# Shaping a Minibinder for a HicB-like Antitoxin

A lone tyrosine sits in a loop of this binding site, among isoleucines and acidic side chains. The target is the HicB-like antitoxin domain-containing protein of Peptostreptococcus anaerobius, and the binder is a 79-residue helical miniprotein.

Target sequence: MNNKRVLEYPVILKSENRWIIIDIPDLNCTTQAENIGEVIQMASDCIELMLMDMYEDEEDYPKPSKIEMLDYDIEKEIPVLVKINLNKVERATHKTRGER

Starting binder: NEEREKASKKEKEVLEEVERYKALIKFAQKEEKEVTKELKEATSPKDKERLKKELEKVREELIKYLSELSDLIYDYASQ

Predicted complex (target, then binder):
Amino acid sequence: MNNKRVLEYPVILKSENRWIIIDIPDLNCTTQAENIGEVIQMASDCIELMLMDMYEDEEDYPKPSKIEMLDYDIEKEIPVLVKINLNKVERATHKTRGER
Amino acid sequence: NEEREKASKKEKEVLEEVERYKALIKFAQKEEKEVTKELKEATSPKDKERLKKELEKVREELIKYLSELSDLIYDYASQ
């Protein structure tokens, strides 16, 4: 089933100065984008790198949180689901950078 | 130029839709909080069952708005 190879991680967006800060609670990491049009790419890149490290270390991927259960202030923060293709992640592990 | 102006107008339209969804989500979150409080205070089994169904309905509404907001941003960022 195609859905078994996709995980959807929620991220939380918040504006800070000229940046959009992208918090990724399930992976305890943060990245950023210059504008809303770049958010998905930047979040995907970050999540994919983290999952590649876990795959390489033979660790289980974290279970995505339910977006409706996250703690955020909708007045200041925007929750977004980011879809990750696990086949892409696992295919890319042969080109691991090493440090994170 | 025309391409840069068109992209800026489209971004503005997306951000306006985001604000609409934030308002809908905020309203649904308020409803969920109110129903949750009523459910905690309910004592009769019939009231609890009614409130549990109401809570489920409000949560489905919240999930729908969150999903639509995500789709909106995804569709814009994928162009």
């Amino acid at each position: 089933m195609n859905n078994k190879r996709v995980l959807e991680y929620p991220v939380i967006l918040k504006s800070e100065n000229r940046w959009i800060i992208i918090d990724i609670p399930d992976l305890n990491c943060t990245t950023q984008a210059e504008n809303i049009g770049e958010v998905i790419q930047m979040a995907s890149d970050c999540i994919e790198l983290m999952l590649m490290d876990m795959y390489e270390d033979e660790e289980d991927y974290p279970k995505p949180s339910k977006i409706e259960m996250l703690d955020y202030d909708i007045e200041k923060e925007i929750p977004v689901l980011v879809k990750i293709n696990l086949n892409k992640v696992e295919r890319a592990t042969h080109k691991t950078r090493g440090e994170r | 130029n025309e391409e840069r102006e068109k992209a800026s107008k489209k971004e503005k339209e997306v951000l306006e839709e985001v604000e609409r969804y934030k308002a809908l989500i905020k309203f649904a979150q308020k409803e969920e909080k109110e129903v949750t409080k009523e459910l905690k205070e309910a004592t009769s089994p019939k009231d609890k069952e009614r409130l549990k169904k109401e809570l489920e309905k409000v949560r489905e509404e919240l999930i729908k708005y969150l999903s639509e907001l995500s789709d909106l941003i995804y569709d814009y960022a994928s162009q």

Every structure and outcome here comes from a model, with nothing measured. Each trial edits the binder and is compared with the reference, the best design so far.

## Trial 1

Problem: What happens when Leu15, in helix 1, changes to Trp?

Solution: Predicted affinity increases. Leucine touches the target's Ile36, while tryptophan also reaches Ile20 and Ile78, probably burying more hydrophobic surface. The edit joins the reference.

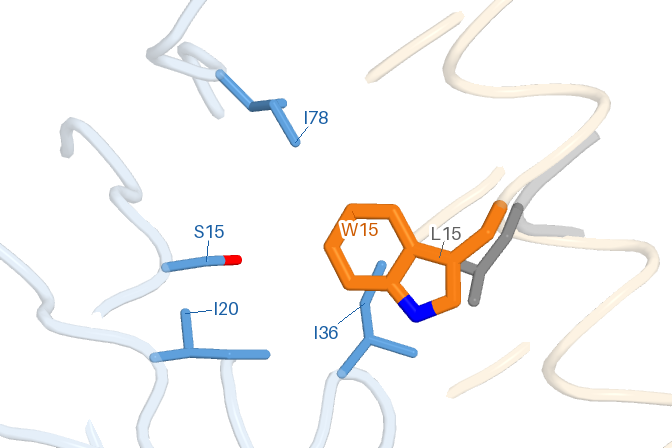
Leu15 to Trp, with the old side chain gray, the new one orange, and target Ser15, Ile20, Ile36 and Ile78 blue. These views use one predicted model apiece and draw its polar contacts as dashes; a bond that most other predictions lack is treated as absent in the text.

## Trial 2

Problem: How do Phe27 to Pro in helix 1 and Ala77 to Gly in helix 2 fare?

Solution: The pair ranks higher, and both are kept. Position 27 has no lasting target contact either way, and glycine gives up most of alanine's contact with target Gly37 and Ile40. Binder Val14, Gln29 and Arg59 gain packing, but why two helix-weakening residues should help is unexplained.

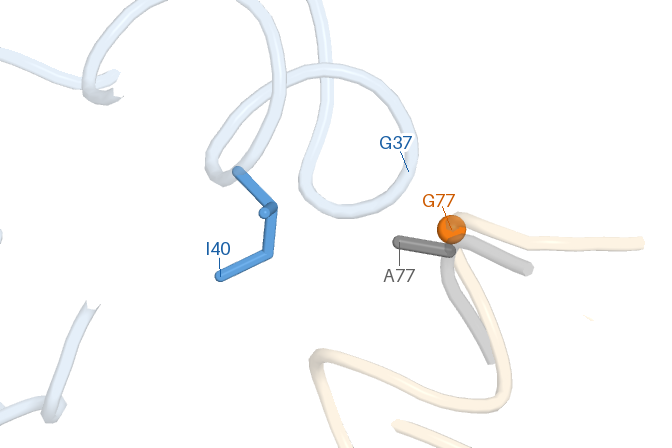
Ala77 to Gly, beside target Gly37 and Ile40.

## Trial 3

Problem: What follows from Arg59 to Tyr and Leu66 to Arg, both in helix 2?

Solution: Predicted affinity decreases sharply. Tyr59 loses arginine's contacts with target Glu68 and Met69. Arg66 hydrogen-bonds to target Tyr72 but abandons Ile67 and Pro79, a nonpolar surface that likely suits leucine better. Either edit could be responsible.

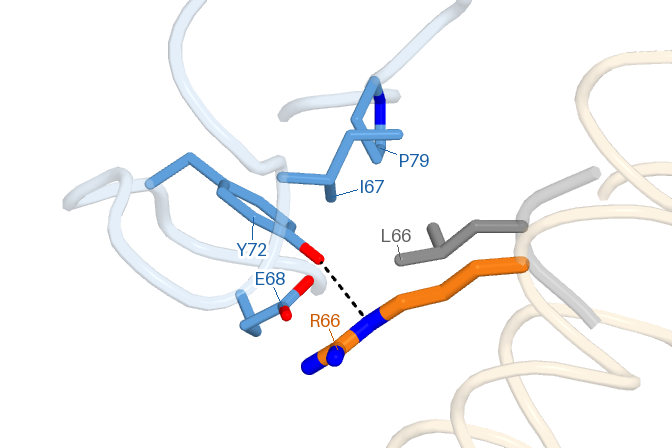
Leu66 to Arg, with target Ile67, Glu68, Tyr72 and Pro79.

## Trial 4

Problem: Does Gln29 to Arg, in helix 1, matter?

Solution: The ranking is essentially unchanged. Both residues lie against target Tyr72 and hydrogen-bond to its backbone. Arginine's added bond to the tyrosine side chain brings no evident advantage, so glutamine stays.

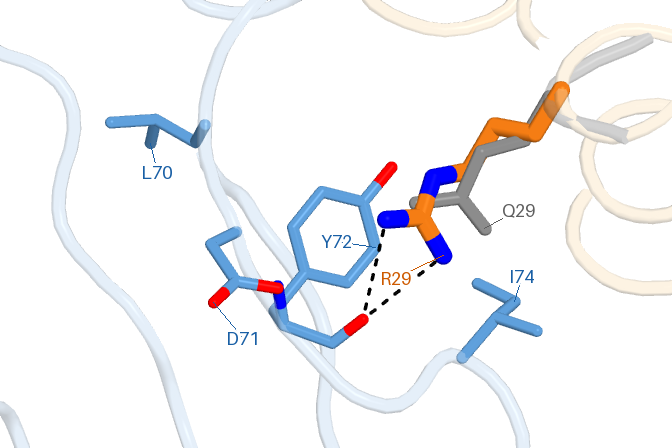
Gln29 to Arg, near target Tyr72 and Ile74.

## Trial 5

Problem: What do Ile73 to Phe and Tyr76 to Ile do in helix 2?

Solution: The design ties in silico and is not adopted. Phe73 extends beyond target Ile36 and Ile40 to Leu13, Val39, Ile78 and Val80, while Ile76 keeps tyrosine's partners, Ile36 and Gly37. The broader hydrophobic contact brings no net gain, though the edits might offset each other.

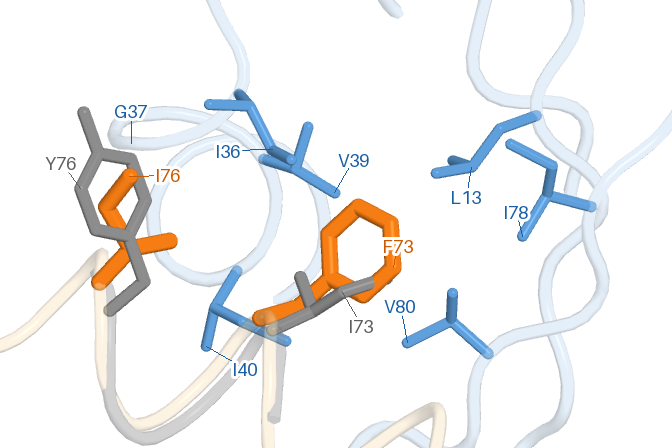
Ile73 to Phe and Tyr76 to Ile, around target Ile36, Gly37 and Ile40.

## Trial 6

Problem: How does the binder respond to Gln29 to His in helix 1 with Ser67 to Arg in helix 2?

Solution: It outperforms the reference in silico, and both edits carry forward. His29 keeps glutamine's contacts and adds a hydrogen bond to the side chain of target Tyr72. Where serine grazed target Leu81, Arg67 forms a salt bridge with Glu8, despite the like charge of nearby Lys83. Binder Lys33 also gains bonds to the backbone of target Met69 and Leu70. Neither edit can take sole credit.

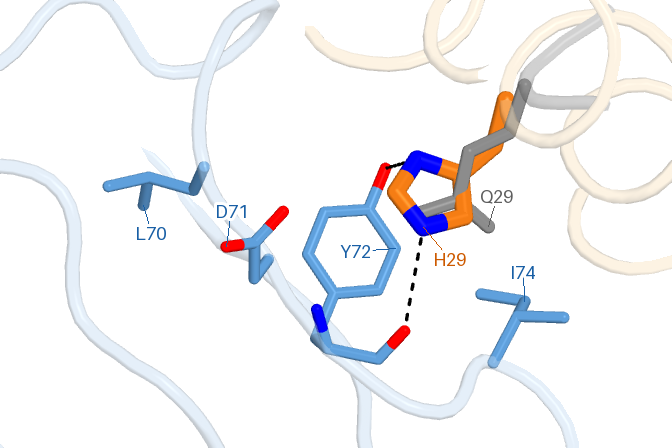
Gln29 to His, facing target Tyr72.

## Trial 7

Problem: What is the effect of Ile73 to Ser, in helix 2?

Solution: It ranks lower. Serine still touches target Ile40 but loses Ile36. A small polar residue probably covers this patch poorly, whereas isoleucine and phenylalanine both span it.

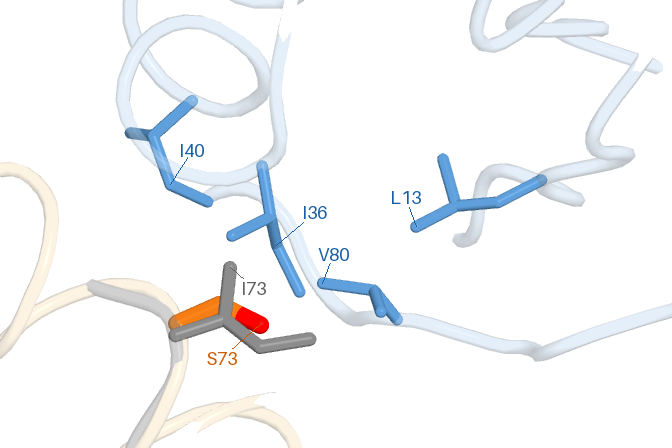
Ile73 to Ser, opposite target Ile36 and Ile40.

## Trial 8

Problem: Where do Arg59 to Ile and Arg67 to Lys leave helix 2?

Solution: The calculation strongly disfavors them. Ile59 only brushes target Glu68 and loses Met69. Lys67 keeps the positive charge but loses the bridge to target Glu8, perhaps through shorter reach. Binder His29 also loses its bonds to target Tyr72.

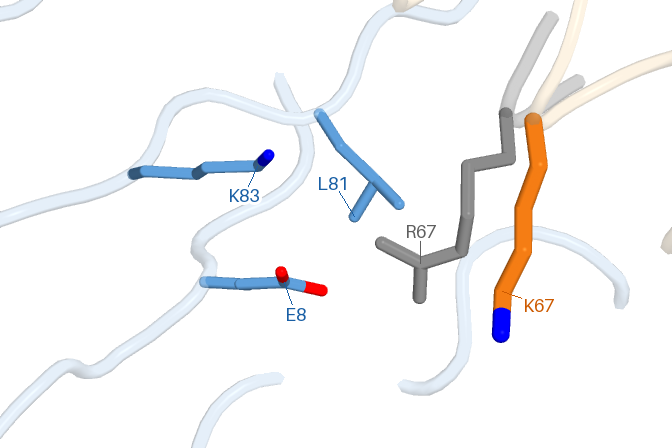
Arg67 to Lys, with target Glu8, Leu81 and Lys83.

## Trial 9

Problem: What comes of Leu62 to Phe and Ser70 to Met, in helix 2?

Solution: The pair is far inferior by the score. Position 62 shifts from target Glu68 to Ile74, which binder Lys22 and Lys26 no longer touch. Met70 adds contact with target Ile67, Pro79 and Val80 but cannot make serine's hydrogen bond to the Leu81 backbone. The extra bulk may disturb the fit.

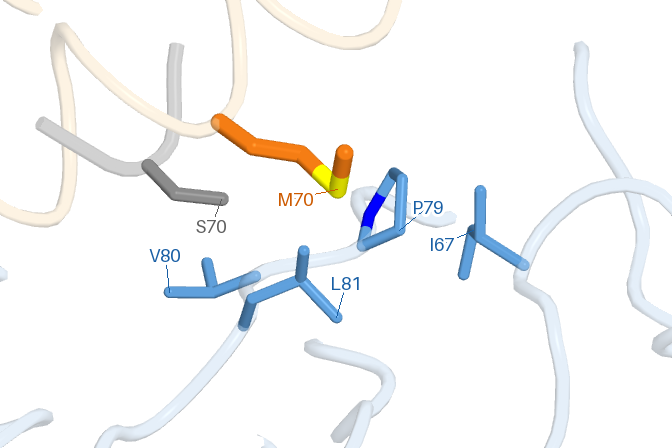
Ser70 to Met, against target Ile67, Pro79, Val80 and Leu81.

## Trial 10

Problem: How do Leu62 to Tyr and Ile63 to Leu, neighbors in helix 2, compare with the reference?

Solution: They underperform heavily in silico. Both positions still touch target Glu68, and Tyr62 gains a hydrogen bond to target Tyr72. Binder His29 loses its own bonds to that tyrosine, so the new contact may displace established ones.

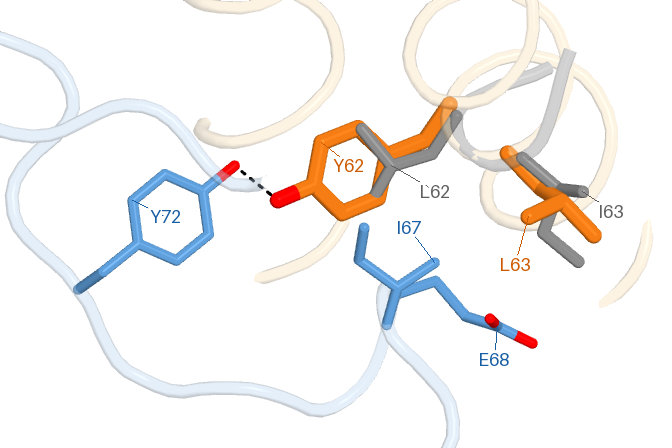
Leu62 to Tyr and Ile63 to Leu, near target Glu68 and Tyr72.

## Trial 11

Problem: What results from Arg59 to Thr and Leu69 to Ser, in helix 2?

Solution: Predicted affinity decreases. Thr59 retains only a faint contact with target Glu68, and Ser69 loses leucine's light touch on target Ile78 and Pro79. Binder His29 also leaves target Tyr72. Both shorter side chains may fall short of the surface.

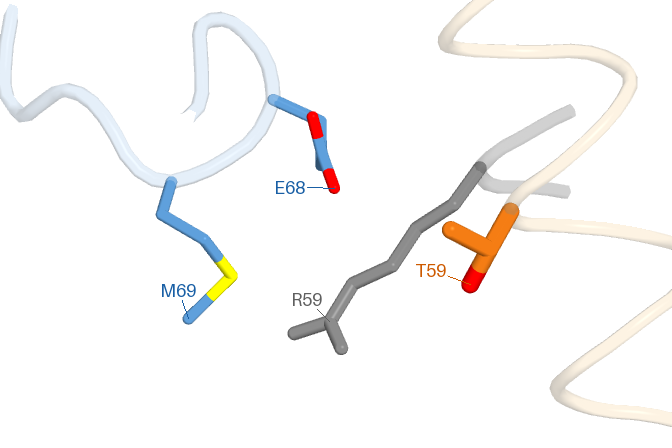
Arg59 to Thr, beside target Glu68 and Met69.

## Trial 12

Problem: What about Glu32 to Arg in helix 1 with Ile63 to Val in helix 2?

Solution: The calculation has no clear preference, so the reference stands. Glu32 hardly meets the target, whereas Arg32 bridges to its Asp71 and bonds to the Glu68 and Leu70 backbone. Binder Lys33 loses contacts with the same stretch, suggesting an even exchange. Val63 preserves the contact with target Glu68.

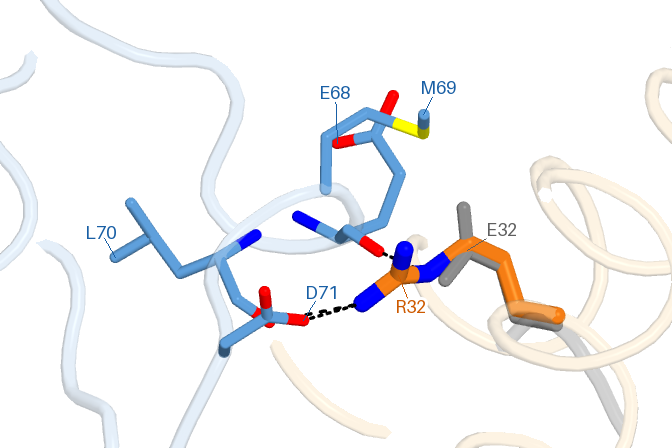
Glu32 to Arg, along target Glu68, Met69, Leu70 and Asp71.

## Trial 13

Problem: How does the charge reversal Lys26 to Glu, in helix 1, fare?

Solution: Predicted affinity holds about steady, and lysine stays. A salt bridge to target Glu75 becomes a like-charge pairing, while contact with Ile74 persists. The bridge apparently contributes little, perhaps because water screens it.

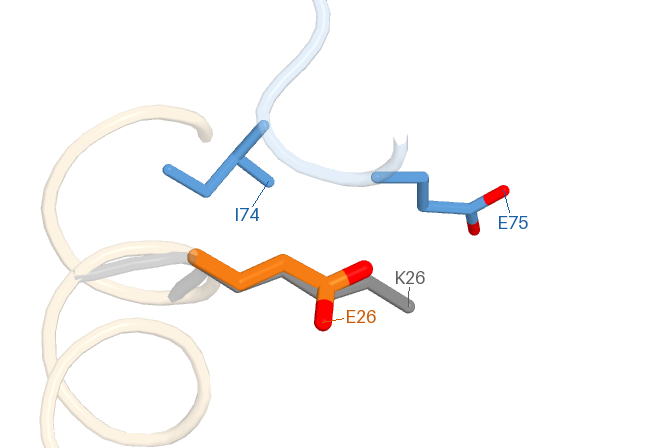
Lys26 to Glu, with target Ile74 and Glu75.

## Trial 14

Problem: What does Ile25 to Lys do in helix 1?

Solution: It ranks far lower. Isoleucine rests against target Ile74, while lysine merely skims Tyr72. Binder Lys22 and Lys26 lose Ile74 too, suggesting that a hydrophobic residue at 25 anchors this stretch.

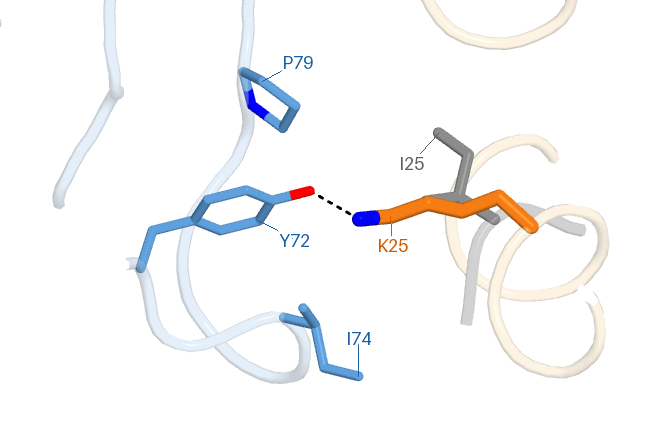
Ile25 to Lys, near target Tyr72, Ile74 and Pro79.

## Trial 15

Problem: What happens with Val18 to Leu in helix 1 and Arg59 to Asp in helix 2?

Solution: The calculation disfavors the pair. Leu18 firms up contact with target Ile36, though binder Val14 loses it. Asp59 gives up target Met69 and puts negative charge beside Glu68, where repulsion may add to the cost of losing arginine's reach.

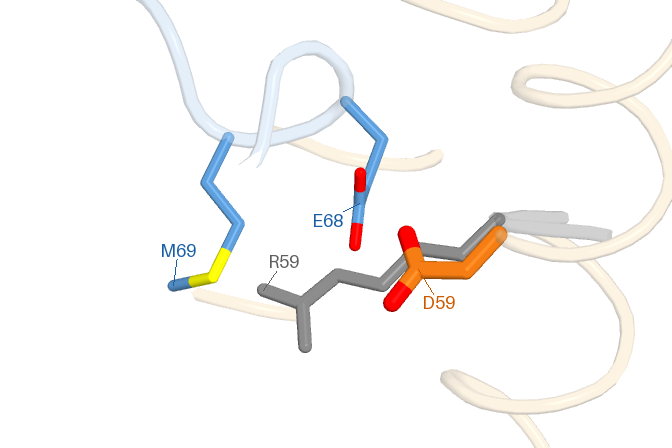
Arg59 to Asp, facing target Glu68 and Met69.

## Trial 16

Problem: How do His29 to Trp and Glu32 to Leu perform in helix 1?

Solution: They are inferior by the score. Trp29 lies against target Ile67, Tyr72 and Ile74, and Leu32 gains Ile67 and Glu68. However, histidine's hydrogen bonds vanish and binder Trp15 loses target Ile78, losses the new packing apparently cannot repay.

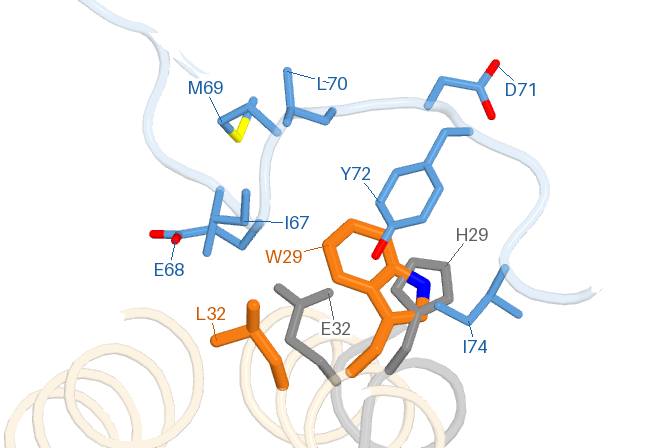
His29 to Trp and Glu32 to Leu, around target Ile67, Glu68, Tyr72 and Ile74.

## Trial 17

Problem: What follows from Glu11 to Leu in helix 1 and Leu62 to Lys in helix 2?

Solution: Predicted affinity decreases steeply. Position 11 moves from target Ile36 to Asn35, and Lys62 adds a bond to the backbone of target Glu68. Binder Trp15 loses target Ile78 and binder Ile25 loses Ile74, so weakened hydrophobic packing is a plausible cause.

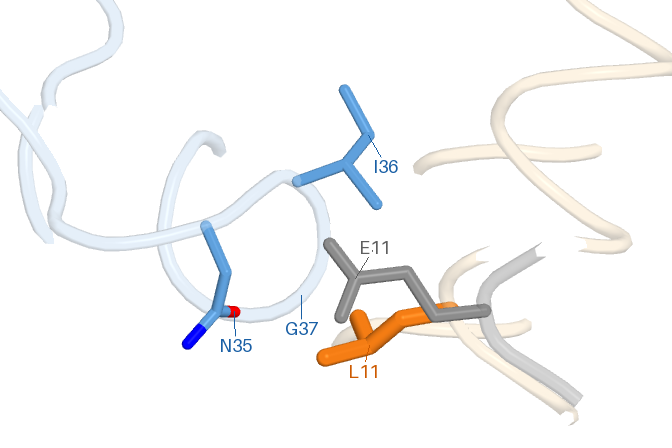
Glu11 to Leu, beside target Asn35, Ile36 and Gly37.

## What the target wants

The best design comes from trial 6 and carries Leu15 to Trp, Phe27 to Pro, Gln29 to His, Ser67 to Arg and Ala77 to Gly. It ranks far higher than the start, with a confidently predicted interface.

Final binder: NEEREKASKKEKEVWEEVERYKALIKPAHKEEKEVTKELKEATSPKDKERLKKELEKVREELIKYLRELSDLIYDYGSQ

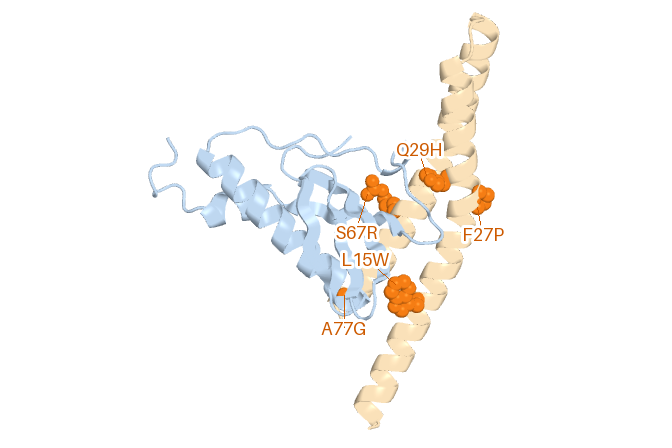
The final complex, with the target pale blue, the binder pale orange and changed side chains as orange spheres.

The predictions most clearly favor hydrophobic cover for the target's isoleucines: a large aromatic at binder position 15 over Ile20, Ile36 and Ile78, isoleucine at 25 against Ile74, and a sizable nonpolar residue at 73 over Ile36 and Ile40.

Evidence elsewhere rests mostly on paired edits. The calculation favors a hydrogen-bonding residue at binder position 29 for target Tyr72, arginine at 59 beside Glu68 and Met69, and arginine at 67 for Glu8. It also favors keeping binder Leu62, Leu66 and Ser70, while positions 26 and 32 appear tolerant of charge reversal.

By these predictions, avoid lysine at 25, serine at 73, bulky or charged replacements at 62, and new contacts that cost the binder its hold on target Tyr72 or Ile74.